# Fitting a nanobody to the helices of a VapC ribonuclease

How does a binder cover a greasy patch ringed with charge? On this VapC toxin family PIN domain ribonuclease from Candidatus Aerophobetes, helices present Val13, Ile27, Val28, Val63 and Leu70 alongside Glu32, Glu65 and Asp66. Burying hydrocarbon pays, but stripping water from a carboxylate is costly unless another partner replaces it. Every structure and change in binding here is computed, not measured.

Target: MIFIDANIVMYAVGRPHRYKEACARIIVDISEGKIPTVTDCEILQEILYRYWYIRELEKGLQVFEDFQNLVPKIFPIGREDLIESAQILRENFPVSPRDALHVAVMRNNGVNSILSTDTHFDLIPRIQRKDPLTMSDESV

Starting nanobody: QVQLQESGGGLVQAGGSLRLSCAASGNIRSLHSMGWYRQAPGKEREFVAAILFSVLLVYADSVKGRFTISRDNAKNTVYLQMNSLKPEDTAVYYCASLNQKYWGQGTQVTVSS

In silico complex, binder last:
């Protein structure tokens, strides 16, 4: 199972970028059941916040609605996840509190791979980052 | 619940055009992504085109440049404009929601040489 990061969806929907076509193809592959994906409730909040911040809330609501129906399993965020994320931050990996929370949720649910454009995840022990550019060719 | 209804299939000569429609009804307010799939006899169903998140258009390589997906939000209808049709486009065409929870009944497209 692979944890999907918000940047996959945002690049797919965003302006032309080297990641856009690969991320769009990944969304289609997920919809066809070719990539077994999970995410967490904080990813959903992150999507809403990022689109609100760039003044595109209507698009953000549309992405939120379809994305939460696309991903078959969405982990809740509990106190145990927050406690683990605080411990990750104490270990001084160069990750934001939000990304530390995603790592905590992954650890607490036995998920070891993340689909993300953010190379900071490469620095976290026992997490394997999957780059969208290397995924899209072999999944078809 | 969501109900999807395809229309617009038929018989056409190679090089011709058809426009398929997919009307959505029911609890559709949160349905922003829809797509078209096709299945030829003896083959697996394959992706054709989608509108994702109301804004992103994705096409299979085999139809890119010939097919255009569009949406009329007032009618809750997604269209597939198929131009420069080839015999290999012959299939039953289905519309579906992105998560593939809802499917239409299918409409036959036959392209004669």
């Amino acid at each position: 199972m692979i944890f999907i990061d918000a940047n996959i969806v945002m690049y797919a929907v965003g302006r032309p970028h080297r990641y856009k076509e690969a991320c769009a193809r990944i969304i289609v592959d997920i919809s066809e059941g070719k990539i077994p994906t999970v995410t967490d409730c904080e990813i959903l909040q992150e999507i809403l916040y990022r689109y609100w911040y760039i003044r595109e809330l209507e698009k953000g609501l549309q992405v939120f609605e379809d994305f939460q129906n696309l991903v078959p399993k969405i982990f809740p965020i509990g106190r145990e996840d927050l406690i683990e994320s605080a411990q990750i931050l104490r270990e001084n990996f160069p990750v934001s509190p939000r990304d530390a929370l995603h790592v905590a949720v992954m650890r607490n649910n036995g998920v070891n791979s993340i689909l993300s454009t953010d190379t900071h995840f490469d620095l976290i022990p026992r997490i394997q980052r999957k780059d969208p550019l290397t995924m899209s060719d072999e999944s078809v | 619940q969501v109900q999807l209804q395809e229309s617009g299939g038929g018989l056409v000569q190679a090089g011709g055009s058809l426009r398929l429609s997919c009307a959505a009804s029911g609890n559709i307010r949160s349905l922003h992504s829809m797509g078209w799939y096709r299945q030829a006899p003896g083959k697996e169903r394959e992706f054709v085109a989608a509108i994702l998140f109301s804004v992103l258009l994705v096409y299979a390589d085999s139809v890119k440049g010939r097919f255009t997906i569009s949406r009329d939000n007032a009618k809750n209808t997604v269209y597939l404009q198929m131009n420069s049709l080839k015999p290999e486009d012959t299939a039953v065409y289905y519309c579906a929601s992105l998560n593939q929870k809802y499917w239409g009944q299918g409409t036959q497209v036959t392209v004669s040489s």

Numbering runs sequentially along each chain, without an antibody scheme. The nanobody begins with CDR1 at the target's Asp66, CDR2 across the hydrophobic patch and CDR3 near Ser31. Substitutions always refer to the binder.

1. R29S+H32N+V55F. In CDR1, Arg29 has no steady contact, while His32 touches the target's Gln62, Glu65 and Asp66. CDR2's Val55 grazes the target's Val13. With these substitutions, predicted affinity rises, and the variant becomes the current lead. Ser29 stays free, Asn32 touches only Asp66, and Phe55 reaches the target's Val13, Lys59 and Val63. The ring may bury more nonpolar surface, though its contribution is not isolated.

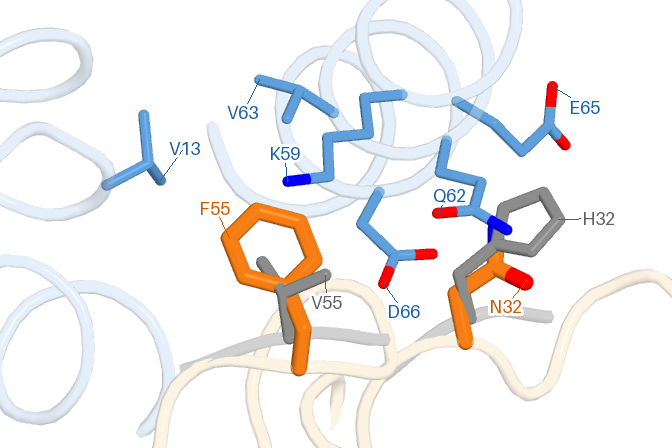
H32N and V55F near the target's Val13, Val63 and Asp66, with old side chains gray, new ones orange and target residues blue. Each close-up shows one of several predicted models, with close polar atoms joined by dashes; the discussion ignores those that don't recur across predictions.

2. S33N+L98A. CDR1's Ser33 hydrogen-bonds to the target's Asp66 through both backbone and side chain, and CDR3's Leu98 rests against the target's Ser31. The resulting interface is plausibly less stable in the model. Ala98 gains a backbone hydrogen bond to Ser31, but Asn33 merely touches Asp66 and Leu70. Losing serine's bonds to the carboxylate is a likely cost.

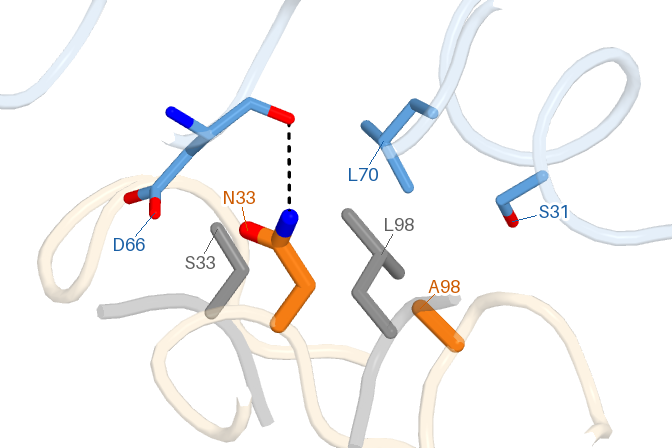
S33N and L98A beside the target's Ser31, Asp66 and Leu70.

3. Consider F53E+N99W. CDR2's Phe53 sits among the target's Val13, Ile27, Val63 and Asp66, while CDR3's Asn99 brushes Leu70. Relative to the current lead, predicted affinity is sharply lowered. No reliable binding geometry emerges. Glutamate probably suits neither the hydrocarbon nor the neighbouring acid, although the bulky tryptophan could also interfere.

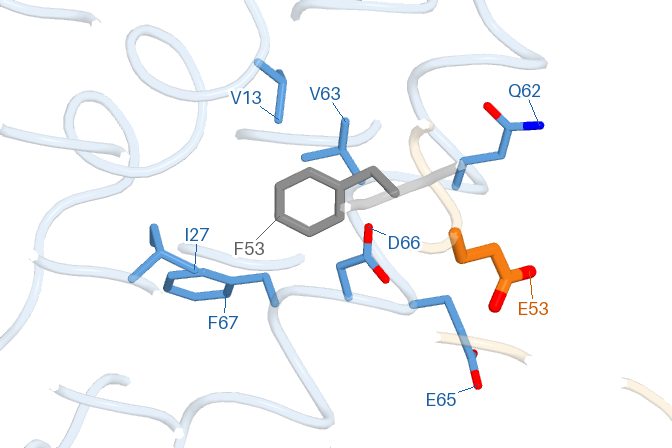
F53E among the target's Val13, Ile27, Val63 and Asp66.

4. S33G+F55L. Ser33 bonds to the target's Asp66, and Phe55 covers Val13, Lys59 and Val63. With this pair, predicted affinity falls. Gly33 has no lasting contact, and Leu55 meets only the target's Gln62. Either the missing hydrogen bonds or the uncovered valines could account for the drop.

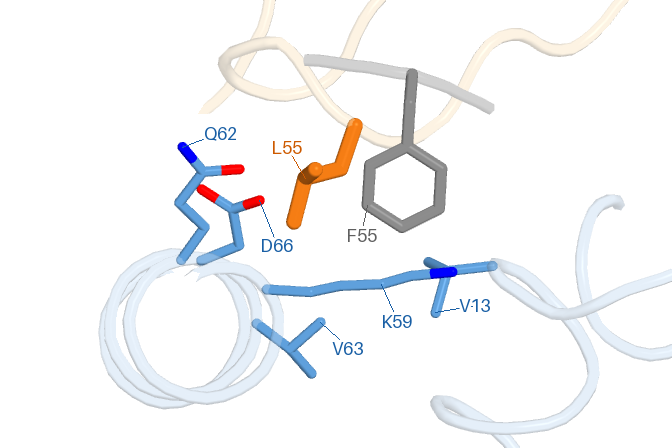
F55L near the target's Val13, Lys59, Gln62 and Val63.

5. V58M+N99G. CDR2's Val58 lies against the target's Ala24 and Val28, and Asn99 skims Leu70. The modelled interface afterwards is plausibly far less stable. Met58 keeps Ala24 but loses Val28, while Gly99 grazes the target's Ser31 and Asn69. Compact valine may fit better than flexible methionine, but these small contact changes hardly explain so large a loss.

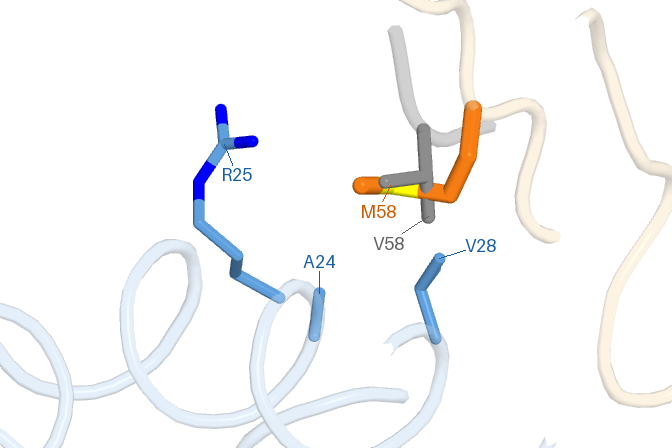
V58M beside the target's Ala24, Arg25 and Val28.

6. Consider S30G+N32F+F53P. CDR1's Ser30 lightly touches the target's Asp66, Asn32 rests against it, and Phe53 occupies the hydrophobic patch. Computed affinity is greatly lowered, and the complex cannot be placed with confidence. Proline removes the ring and constrains the backbone, while Phe32 offers the carboxylate no side-chain hydrogen bond. Either could be responsible.

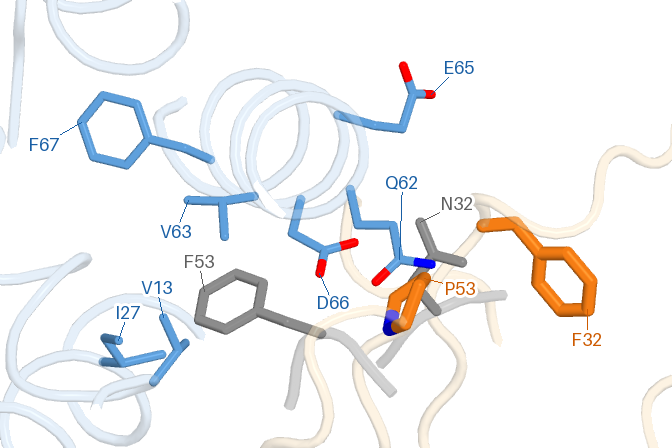
F53P and N32F near the target's Val13, Ile27, Val63 and Asp66.

7. L52R+V58T. CDR2's Leu52 contacts the target's Ile27 and Val28, and Val58 contacts Ala24 and Val28. With these substitutions, predicted affinity falls steeply. The model settles on no trustworthy arrangement. Both changes bring polar groups to a nonpolar helix face, where shedding water would probably go unrewarded.

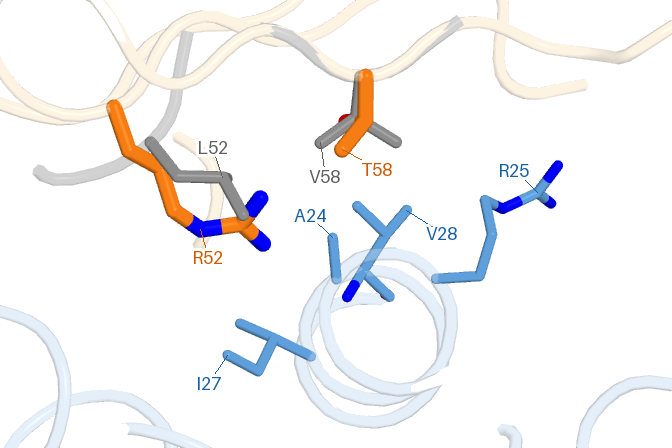
L52R and V58T, overlaid on the earlier design's pose, by the target's Ala24, Ile27 and Val28.

8. S54G+L98R. CDR2's Ser54 just reaches the target's Gln62, and Leu98 leans on Ser31. The predicted interface is plausibly less stable. Gly54 brushes the target's Asp66, while Arg98 trades Ser31 for Leu70. Arginine may be bringing in a charge without finding a partner.

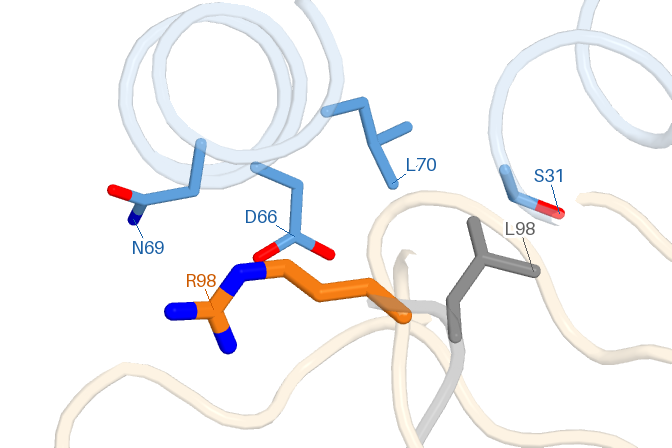
L98R near the target's Ser31, Asp66, Asn69 and Leu70.

9. Consider F53Y+L56M+L98P. Phe53 fills the patch, CDR2's Leu56 touches the target's Ala12 and Val13, and Leu98 meets Ser31. Expected affinity is much lower than the current lead's, and the binding mode becomes uncertain. Tyrosine's hydroxyl may be hard to bury, but proline could equally distort CDR3, and methionine's role is unknown.

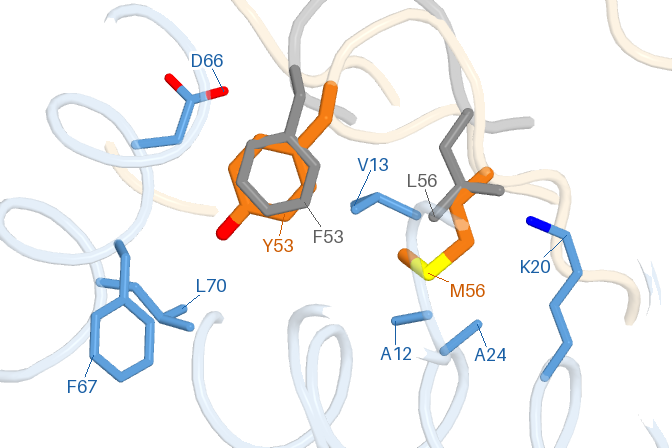
F53Y and L56M near the target's Ala12, Val13, Phe67 and Leu70.

10. L52F+N99G. Leu52 lies on the target's Ile27 and Val28, and Asn99 is at the edge of Leu70. With this pair, predicted affinity rises, giving a new lead. Phe52 keeps leucine's contacts and adds the target's Ser31 and Leu70. The binder's Phe53 also reaches Leu70, and its Lys101 bonds to Ser31's backbone, while Gly99 makes only glancing contact. Broader aromatic coverage may help. N99G also appeared in variant 5, which casts suspicion on Met58 there.

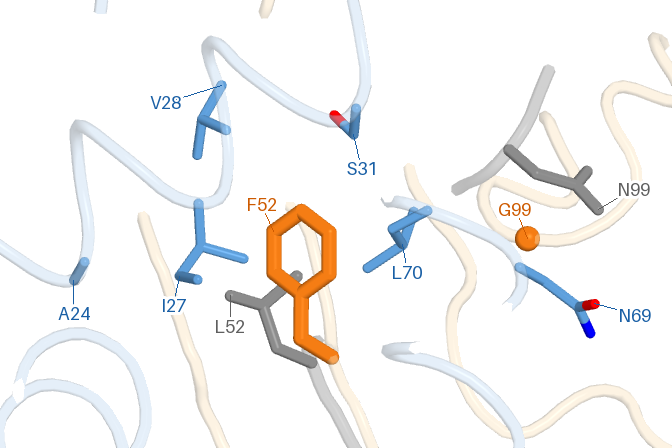
L52F and N99G by the target's Ile27, Val28, Ser31 and Leu70.

11. S30N+V58E. Ser30 skims the target's Glu65 and Asp66, and Val58 sits on Val28. The computed interface is plausibly much less stable. Asn30 touches Glu65, and Glu58 lies against Ala24 and Val28, likely a poor home for a charge. The binder's framework Tyr37 also loses its hydrogen bond to the target's Glu32.

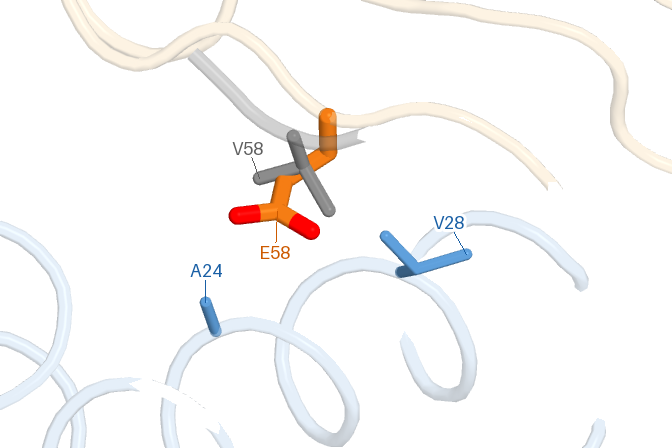
V58E against the target's Ala24 and Val28.

12. Consider S33Y+L56Q. Ser33 hydrogen-bonds to the target's Asp66, and Leu56 covers Ala12 and Val13. Predicted affinity is sharply lowered, with no dependable model of the complex. Tyrosine may be too large for serine's place, and glutamine puts an amide against hydrocarbon.

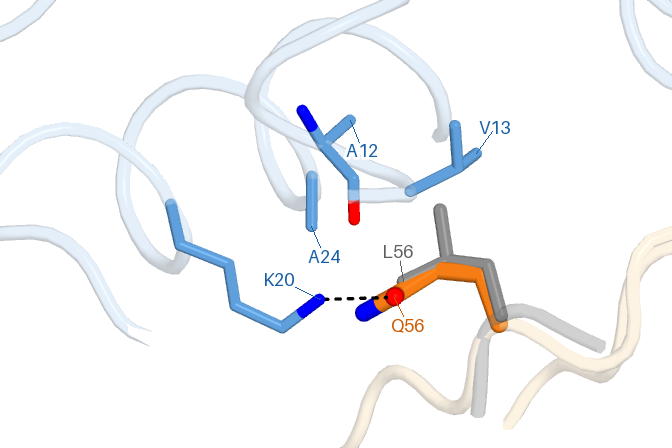
L56Q near the target's Ala12, Val13, Lys20 and Ala24.

13. S30Y+F52L+L98I. Ser30 is marginal, Phe52 spans the target's Ile27, Val28, Ser31 and Leu70, and Leu98 now only grazes Leu70. With these changes, predicted affinity falls. Tyr30 touches the target's Glu65, Leu52 retains only Ile27, and Ile98 stays peripheral. The binder's Phe53 loses Phe67 and Leu70, so thinner hydrophobic coverage may contribute.

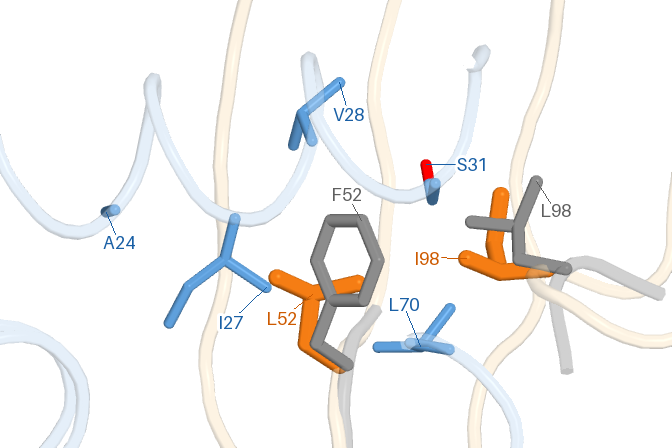
F52L and L98I near the target's Ile27, Val28, Ser31 and Leu70.

14. S54G+L98M. Ser54 and Leu98 only brush the target's Gln62 and Leu70, respectively. The modelled interface is plausibly more stable, and this variant takes the lead. Gly54 remains peripheral, while Met98 settles against the target's Ser31. The binder's Gln100 meets Glu32, and Gly99 bonds backbone to backbone with Ser31 as Lys101's bond disappears. Flexible, neutral methionine may seat CDR3 better. S54G also accompanied Arg98 in variant 8, hinting that position 98 matters, although the backgrounds differ.

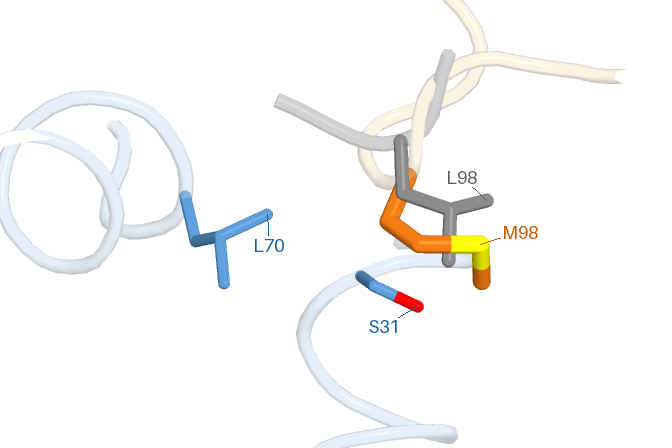
L98M beside the target's Ser31 and Leu70.

15. Consider G54R+G99D. Gly54 is at the fringe of the target's Gln62, and Gly99 holds the backbone bond to Ser31. Predicted affinity is neither clearly raised nor lowered, so the current lead stays. Arg54 rests against Gln62, while Asp99 loses the bond and only skims Ser31 and Leu70. These edge positions may tolerate charge, or a gain may offset a loss.

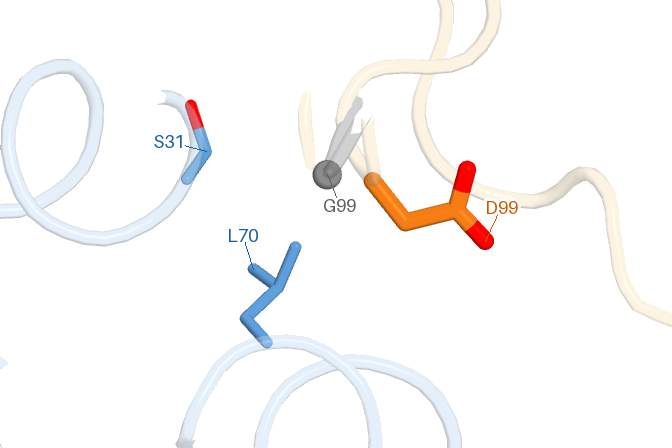
G99D near the target's Ser31 and Leu70.

16. S29R+N32H+F52L. Ser29 grazes the target's Glu65, Asn32 now touches Gln62 and hydrogen-bonds to Asp66, and Phe52 stretches from Ile27 to Leu70. With these reversions, predicted affinity stays about where it was, and the lead is unchanged. Arg29 has no steady partner, and Leu52 keeps only Ile27. His32 bonds to Glu65 and retains the backbone bond to Asp66, while the binder's Phe53 gains a backbone bond to Gln62. These polar contacts may compensate, so Phe52 does not appear indispensable.

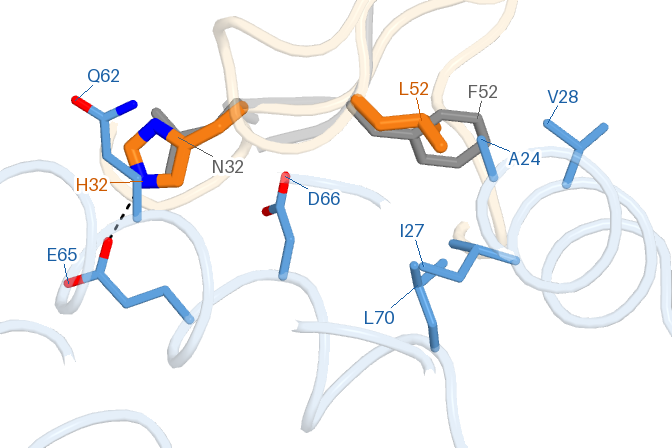
N32H and F52L near the target's Ile27, Val28, Glu65 and Asp66.

The best design is variant 14, carrying R29S+H32N+L52F+S54G+V55F+L98M+N99G. Its predicted binding is far better than the start's, and its interface is modelled with confidence.

Final nanobody: QVQLQESGGGLVQAGGSLRLSCAASGNISSLNSMGWYRQAPGKEREFVAAIFFGFLLVYADSVKGRFTISRDNAKNTVYLQMNSLKPEDTAVYYCASMGQKYWGQGTQVTVSS

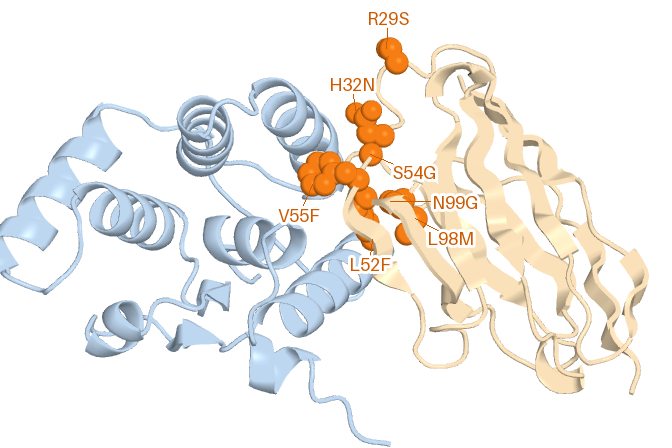
The final complex, with the target pale blue, the binder pale orange and side chains that differ from the start as orange spheres.

## What this target wants

The predictions favor a hydrophobic CDR2. The binder's Phe53 is central, contacting the target's Val9, Val13, Ile27, Val63, Asp66, Phe67 and Leu70. Around it, the favored binder residues are phenylalanine at 55, phenylalanine or sometimes leucine at 52, leucine at 56 and compact valine at 58, with framework Phe47 also covering the target's Val28.

At the rim, the predictions favor polar partners for the target's acids: Ser33 and either Asn32 or His32 for Asp66, Tyr37 for Glu32, and Lys64 in a salt bridge with Glu21. In CDR3, Met98 and Gly99 fit against the target's Ser31, while binder positions 29, 54 and 99 appear more forgiving.

The predictions argue against replacing the binder's Phe53, Ser33 or Val58, adding polarity at 52 or 56, and placing proline in the contacting loops. Because every variant combines substitutions, each of these preferences remains an inference.